Interviewer: The target is an AraC effector-binding domain-containing protein from bacteria. Both chains are numbered straight through from their first residue.
Target sequence: MVQVALETVTPQVLAAVTDRVQIKDIPTAWEPALYQVKAFLAERTDLGGEGRQVFVYHHPTQRDQPMEIDFGIEVPKPFEPAGAVKCVSTPEGRVASATHIGSLKTLPQTHMAIHQWCAANGHGIGGFSWETYEWGDGPDPIKTEVRYLLR
Starting nanobody: QVQLQESGGGLVQAGDSLRLSCTTSGSLRAFSKVGWFRQAPGEEREFGASITSRGKTNYADSVKGRFTISRDNAKNTVYLQMNSLKAEDTAVYYCAAALFPSSYSDSSFYYWGQGTQVTVSS

Here is the predicted structure of the unmutated complex.
Amino acid sequence: MVQVALETVTPQVLAAVTDRVQIKDIPTAWEPALYQVKAFLAERTDLGGEGRQVFVYHHPTQRDQPMEIDFGIEVPKPFEPAGAVKCVSTPEGRVASATHIGSLKTLPQTHMAIHQWCAANGHGIGGFSWETYEWGDGPDPIKTEVRYLLR
Amino acid sequence: QVQLQESGGGLVQAGDSLRLSCTTSGSLRAFSKVGWFRQAPGEEREFGASITSRGKTNYADSVKGRFTISRDNAKNTVYLQMNSLKAEDTAVYYCAAALFPSSYSDSSFYYWGQGTQVTVSS
């Protein structure tokens, strides 16, 4: 059962490759973007290379338009862009958040729970959402933090 | 485009050893996990072994103690040392890689080699 919480967040710096994709194409679009980021970080040991994967979704104004997505990895500090890899930040402010535990196939249910919670509690969504992935270790399930920026 | 290339397969007798190699065209360090899967004729592909970028290894019970996975970042290569081979080890062996640490299922590995045949005769 997904519990939705209100929290206030600060920005997190990401190394990211940005693309505009239809939601149905995300399963094939993420790989070339993240490979470029991982290859960049493999050569930049000053940036850690062990940050969490973060996808930042910039919501379109119309539902059939493609979504702009930052396919990113957390880094401890700003850096100068290189090739397609740029330095971006997650939004700051009030968010509705939930932790998704388990299969990414059911991740849309967590997104829906947040939308329903926002409607029930009178919150408008502010045009951004992002997912932070915490991969499991052995039997531990994958955890995905889902955040929606509020107006 | 990153490519994975397996080598070292062949025909051997039961009790023999083989070493498989998997070389990546990109930086091996970009992958959080690299592993070996195998598929016997008419069977589903099954997990064999994996190694993380930090060196943590994991093995299927059927190969534990007989197979050893290792990596050489400088050569962009992952090895599978297979000792005490049995007829049951006969399969096509696939190298696979993942950008992030994920479960051992083959659905979490995005990069795959074309496979190398290992045949163990009695």

Designer: Everything I say about structure or binding is a computed prediction; none of it has been measured in an assay.

Interviewer: The first variant carries two replacements, S32D and F100Y. If it were built, would it beat the starting design at binding the target?

Designer: S32 sits in CDR1 and hydrogen-bonds to the target's K38, on a helix. F100, in CDR3, lies against the target's L34, K38, Q53 and W135. The prediction is probably not; the variant would fall short, so the start remains the running best. With both changes in place, the model no longer settles on a trustworthy pose, so there are no new contacts to read. The pair can't be separated, and D32's negative charge should have suited the positive K38, so simple charge matching doesn't explain the result.

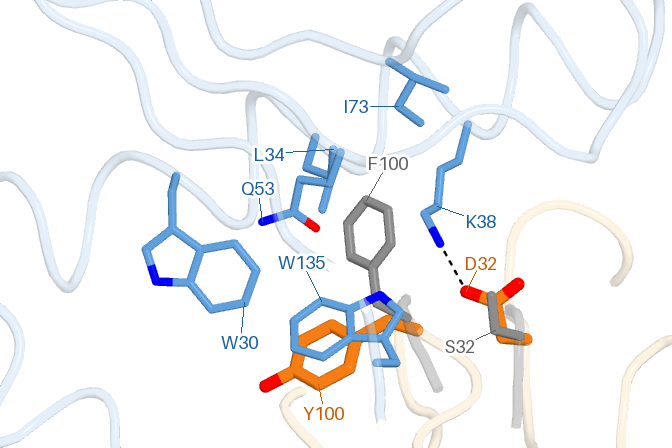
Close-up of S32D and F100Y, with the old side chains in gray, the new ones in orange and the target's W30, L34, K38, Q53, I73 and W135 in blue. Only one of the repeated predictions is pictured each time, with dashes for its possible hydrogen bonds; the text counts only contacts that most of the models share.

Interviewer: Next is K56R, in CDR2. Does the predicted binding go down?

Designer: K56 forms a salt bridge with D137, in a loop of the target. No, binding is expected to stay level, and the running best doesn't change. R56 makes the same salt bridge. Lysine and arginine are both positively charged, so either can plausibly answer the negative D137.

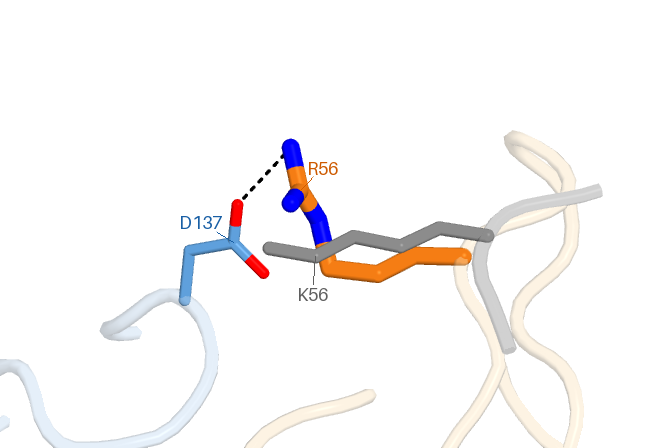
Close-up of K56R beside the target's D137.

Interviewer: Then L99V, in CDR3. Is binding better after it, or not?

Designer: L99 rests against the target's E31, L34 and Y35, and its backbone hydrogen-bonds to K38. Not better; it's predicted to be worse, and L99 stays. The model offers no reliable placement for V99. Valine is also hydrophobic but smaller, so it probably fills this helical surface less well.

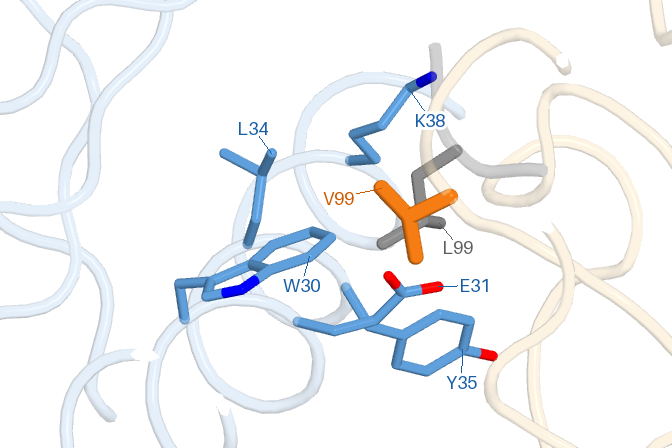
Close-up of L99V with the target's W30, E31, L34, Y35 and K38.

Interviewer: The next variant pairs A30V in CDR1 with Y110Q in CDR3. What do they do to affinity for the target?

Designer: A30 touches the target's Y35 and K38, while Y110 lies against W30 and E31. Together the replacements are predicted to raise affinity, and this variant becomes the running best. V30 keeps both of its neighbors and adds A39. Q110 still touches W30 and E31. Elsewhere, the binder's R54 now reaches the target's E50, while L99 loses its contact with L34. The larger hydrophobic side chain at 30 may help by covering more of the helix, but with two changes made at once, neither can be given the credit.

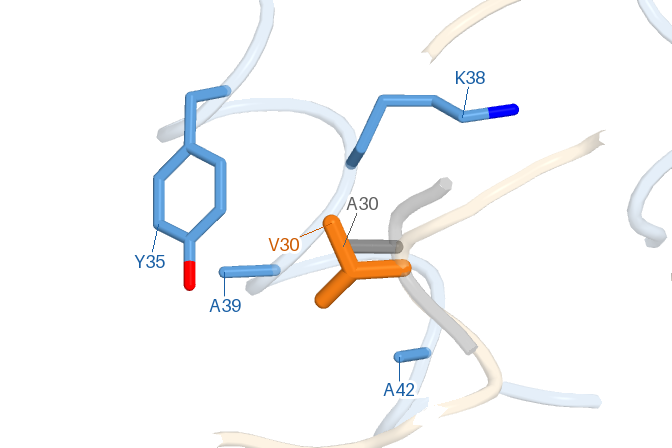
Close-up of A30V with the target's Y35, K38, A39 and A42.

Interviewer: On that new background comes F100N. Would it beat the running best?

Designer: F100 now packs against the target's W30, L34, Q53 and W135. Most likely, yes: the variant is predicted to bind better, and N100 is carried forward. N100 touches fewer residues, keeping W135 and gaining a hydrogen bond to Q53. L99 also recovers its contacts with E31 and L34, though R54 lets go of E50. A plausible reason is polarity: asparagine's side chain can hydrogen-bond with the polar Q53, which phenylalanine's can't.

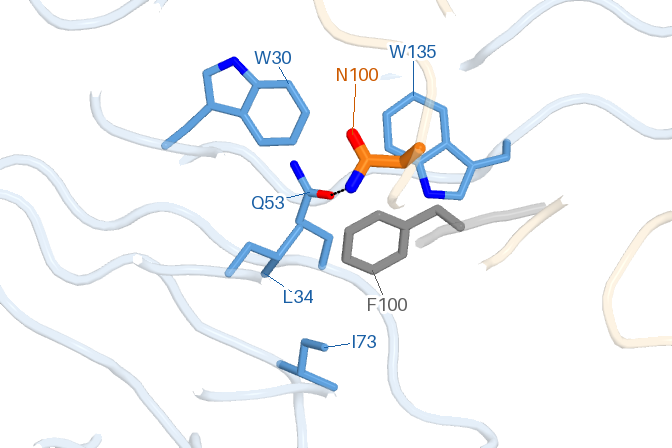
Close-up of F100N with the target's W30, L34, Q53, I73 and W135.

Interviewer: Now R54V, in CDR2. Does this replacement send the predicted binding down?

Designer: In the current pose, R54 forms a salt bridge with the target's E50, a loop residue. No, binding is predicted to stay about level, so the running best keeps R54. V54 has no lasting contact with the target. Valine can't replace the charge pairing, so that salt bridge probably contributes little here.

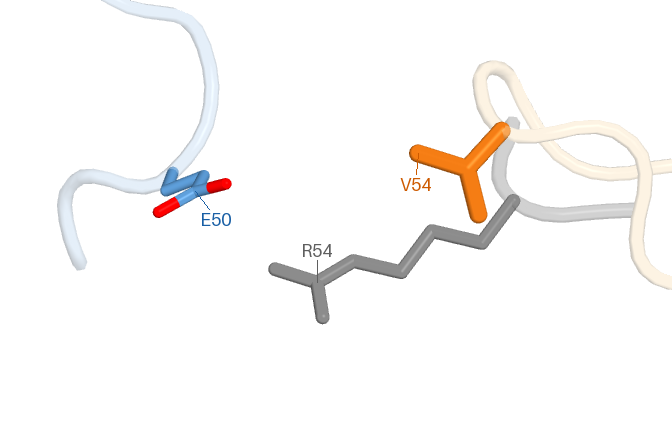
Close-up of R54V beside the target's E50.

Interviewer: Back to position 99, with L99N. Better, or not?

Designer: L99 now lies against the target's W30, E31, L34 and Y35, with its backbone still hydrogen-bonded to K38. Not better: the prediction is far worse, and leucine remains. The model can't place N99 with any confidence. Asparagine is polar, so it's probably a poor partner for a surface that includes W30, L34 and Y35.

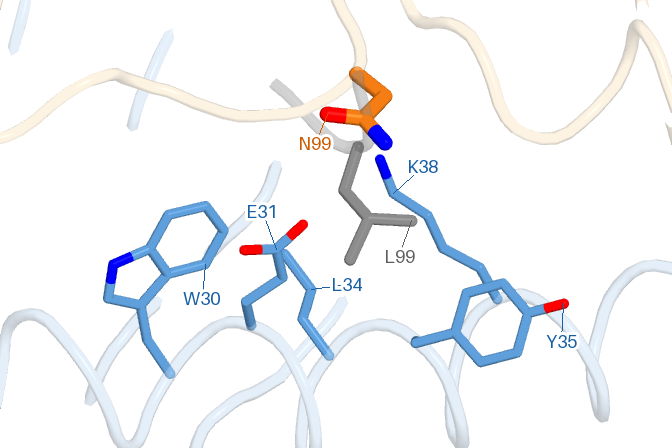
Close-up of L99N with the target's W30, E31, L34, Y35 and K38.

Interviewer: And S103G, also in CDR3? What does it do to affinity?

Designer: S103 has a single neighbor on the target, L104. The replacement is predicted to raise affinity, and G103 joins the running best. G103 itself has no steady contact with the target. The gains appear nearby: the binder's S102 now meets the target's I142, and Y111 adds Y35. Glycine has no side chain and is more flexible, which may let the loop settle better, but the contacts alone don't prove that.

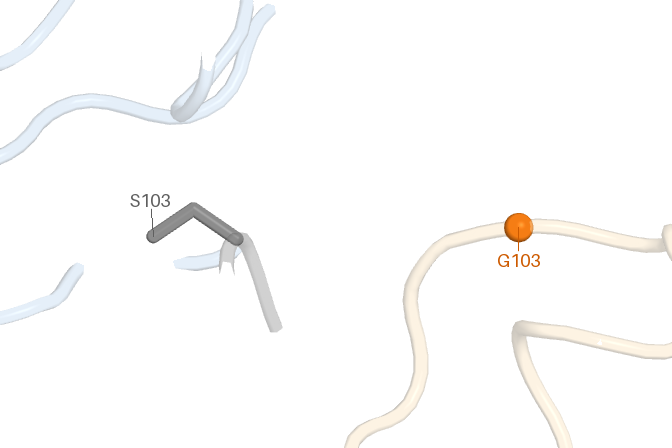
Close-up of S103G, with the old binder laid onto the new pose and no target residue close enough to be drawn.

Interviewer: Next is D106E, further along CDR3. Would that variant come out ahead?

Designer: D106 has no steady contact with the target. Probably not; the two are predicted to be even, and D106 stays. E106 doesn't make a steady contact either. The charge is the same and the position seems to sit apart from the interface, so a level result makes sense.

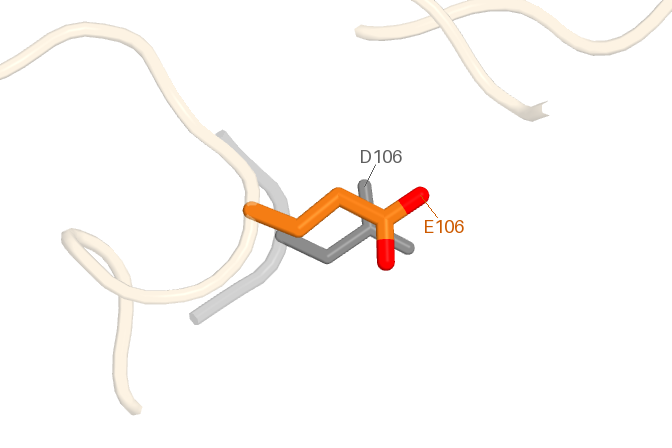
Close-up of D106E, with no target residue close enough to be drawn.

Interviewer: Y111L is also in CDR3. Is the predicted binding going down with this one?

Designer: Y111 hydrogen-bonds to the target's E31 and packs against both E31 and Y35. Yes, it goes down, and by a large margin, so Y111 is kept. L111 holds no stable contact with the target. Leucine is hydrophobic, but its side chain can't hydrogen-bond and has no aromatic ring, so it probably can't do tyrosine's job beside E31 and Y35.

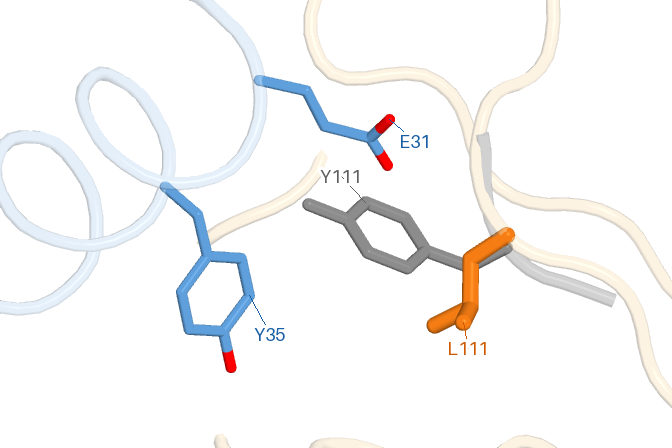
Close-up of Y111L with the target's E31 and Y35.

Interviewer: Another replacement at 99: L99Q. Is binding better afterwards, or not?

Designer: In the running best, L99 touches the target's W30, E31, L34, Y35 and K38, and its backbone hydrogen-bonds to K38. Not better; it's predicted to be much worse, and L99 stays again. No dependable pose emerges for Q99. Glutamine is closer to leucine in size than asparagine is, yet it's still polar, so polarity looks like the likelier problem.

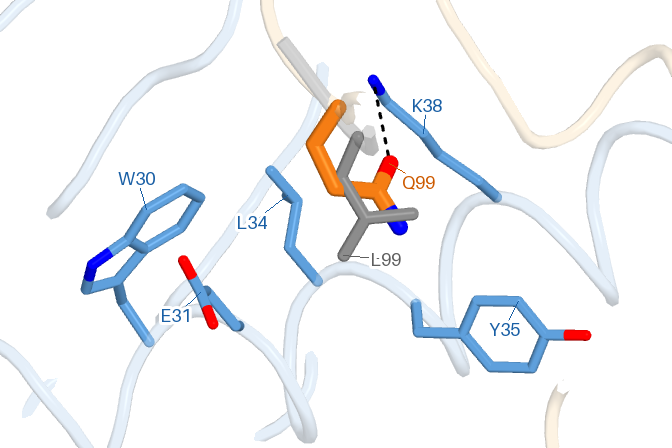
Close-up of L99Q with the target's W30, E31, L34, Y35 and K38.

Interviewer: The next variant has two CDR1 replacements, V30Q and S32Q. What happens to affinity?

Designer: V30 packs against the target's Y35, K38 and A39, and S32 hydrogen-bonds to K38. The pair is predicted to lower affinity severely, so both original residues stay. The model is unsure how this variant would sit on the target. Losing a hydrophobic side chain at 30 may hurt, as may the bulkier one at 32, but the pair doesn't show which matters more.

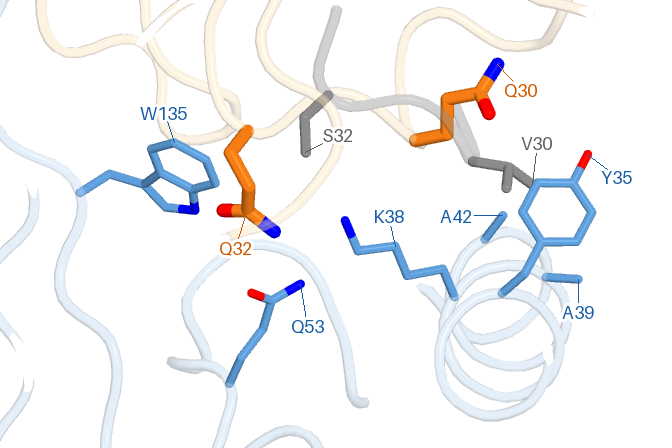
Close-up of V30Q and S32Q with the target's Y35, K38, A39, A42, Q53 and W135.

Interviewer: K56R comes up again, this time on the newer background. Would it beat the running best?

Designer: K56 still has its salt bridge with the target's D137. Probably not; they're predicted to be even, and lysine stays. R56 keeps the salt bridge, as it did on the starting design. The positive charge is preserved, which fits the level result.

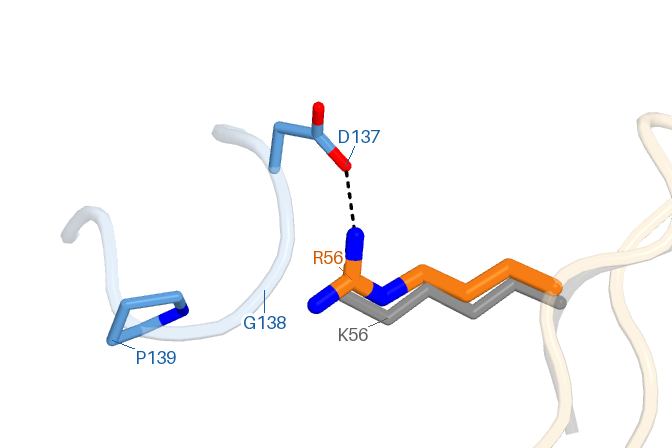
Close-up of K56R with the target's D137, G138 and P139.

Interviewer: What about K56H? Does predicted binding go down there?

Designer: K56 is making that same salt bridge with D137. No, binding is expected to hold about level, and K56 is retained. H56 has no steady contact with the target. Histidine is often uncharged near neutral pH, so losing the salt bridge isn't surprising; the level result suggests that the bridge adds little.

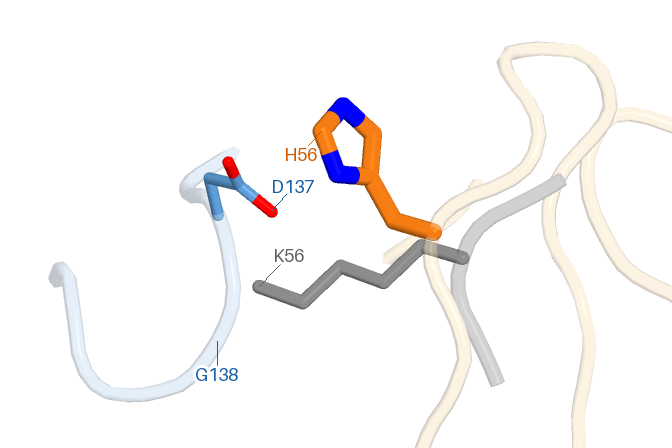
Close-up of K56H with the target's D137 and G138.

Interviewer: Then R29K in CDR1 together with D106S in CDR3. Better, or not?

Designer: R29 only grazes the target's A42 and T45, and D106 has no steady contact. Not better; the prediction is unchanged, and neither replacement is adopted. K29 just brushes A42, and S106 remains without a steady partner. Both positions seem to lie at or beyond the edge of the interface, so there was little to gain or lose.

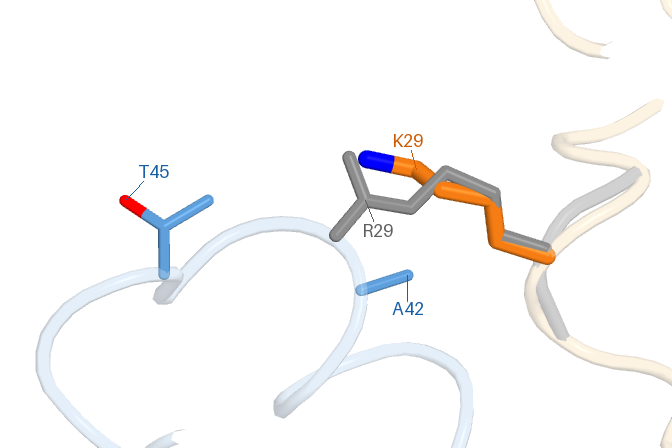
Close-up of R29K with the target's A42 and T45.

Interviewer: So which design stands at the end?

Designer: The one carrying A30V, Y110Q, F100N and S103G. It's predicted to bind far better than the start, and the model is confident in its pose. One detail shifts: N100 still packs against W135, but its hydrogen bond to Q53 no longer appears in the final pose.
Final nanobody: QVQLQESGGGLVQAGDSLRLSCTTSGSLRVFSKVGWFRQAPGEEREFGASITSRGKTNYADSVKGRFTISRDNAKNTVYLQMNSLKAEDTAVYYCAAALNPSGYSDSSFQYWGQGTQVTVSS

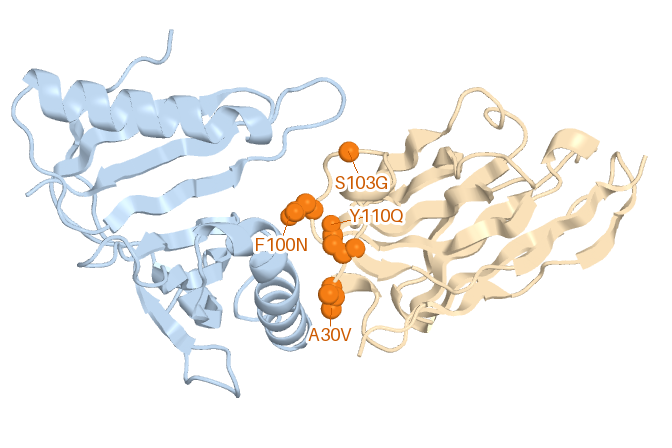
The whole final complex, with the target in pale blue, the binder in pale orange and the side chains that differ from the start as orange spheres.

Interviewer: What does this target want from a binder?

Designer: The predictions favor a hydrophobic and aromatic grip on the helix running through W30, E31, L34, Y35, K38 and A39. Position 99 is the clearest anchor: keep leucine there, since smaller valine does worse and polar asparagine and glutamine do far worse. At 111, keep tyrosine, which combines an aromatic ring with a hydrogen bond to E31; leucine fails badly.

Interviewer: And the other positions?

Designer: At 100, asparagine is favored over phenylalanine beside W135, and at 103, glycine over serine. Valine at 30 and glutamine at 110 look favorable, but only as a pair. Serine at 32 seems worth keeping for its hydrogen bond to K38, though both attempts to change it came with a second replacement.

Interviewer: Where is there freedom, and what should a designer avoid?

Designer: Positions 54, 56 and 106 tolerate the changes tried, and 29 probably does too, though it was changed only alongside 106. The salt bridges to E50 and D137 therefore look dispensable in the predictions. V2, F31 and P101 also touch the target, but no replacement tests them. Above all, avoid polar side chains at 99, and don't give up the tyrosine at 111 for a plain hydrophobic residue.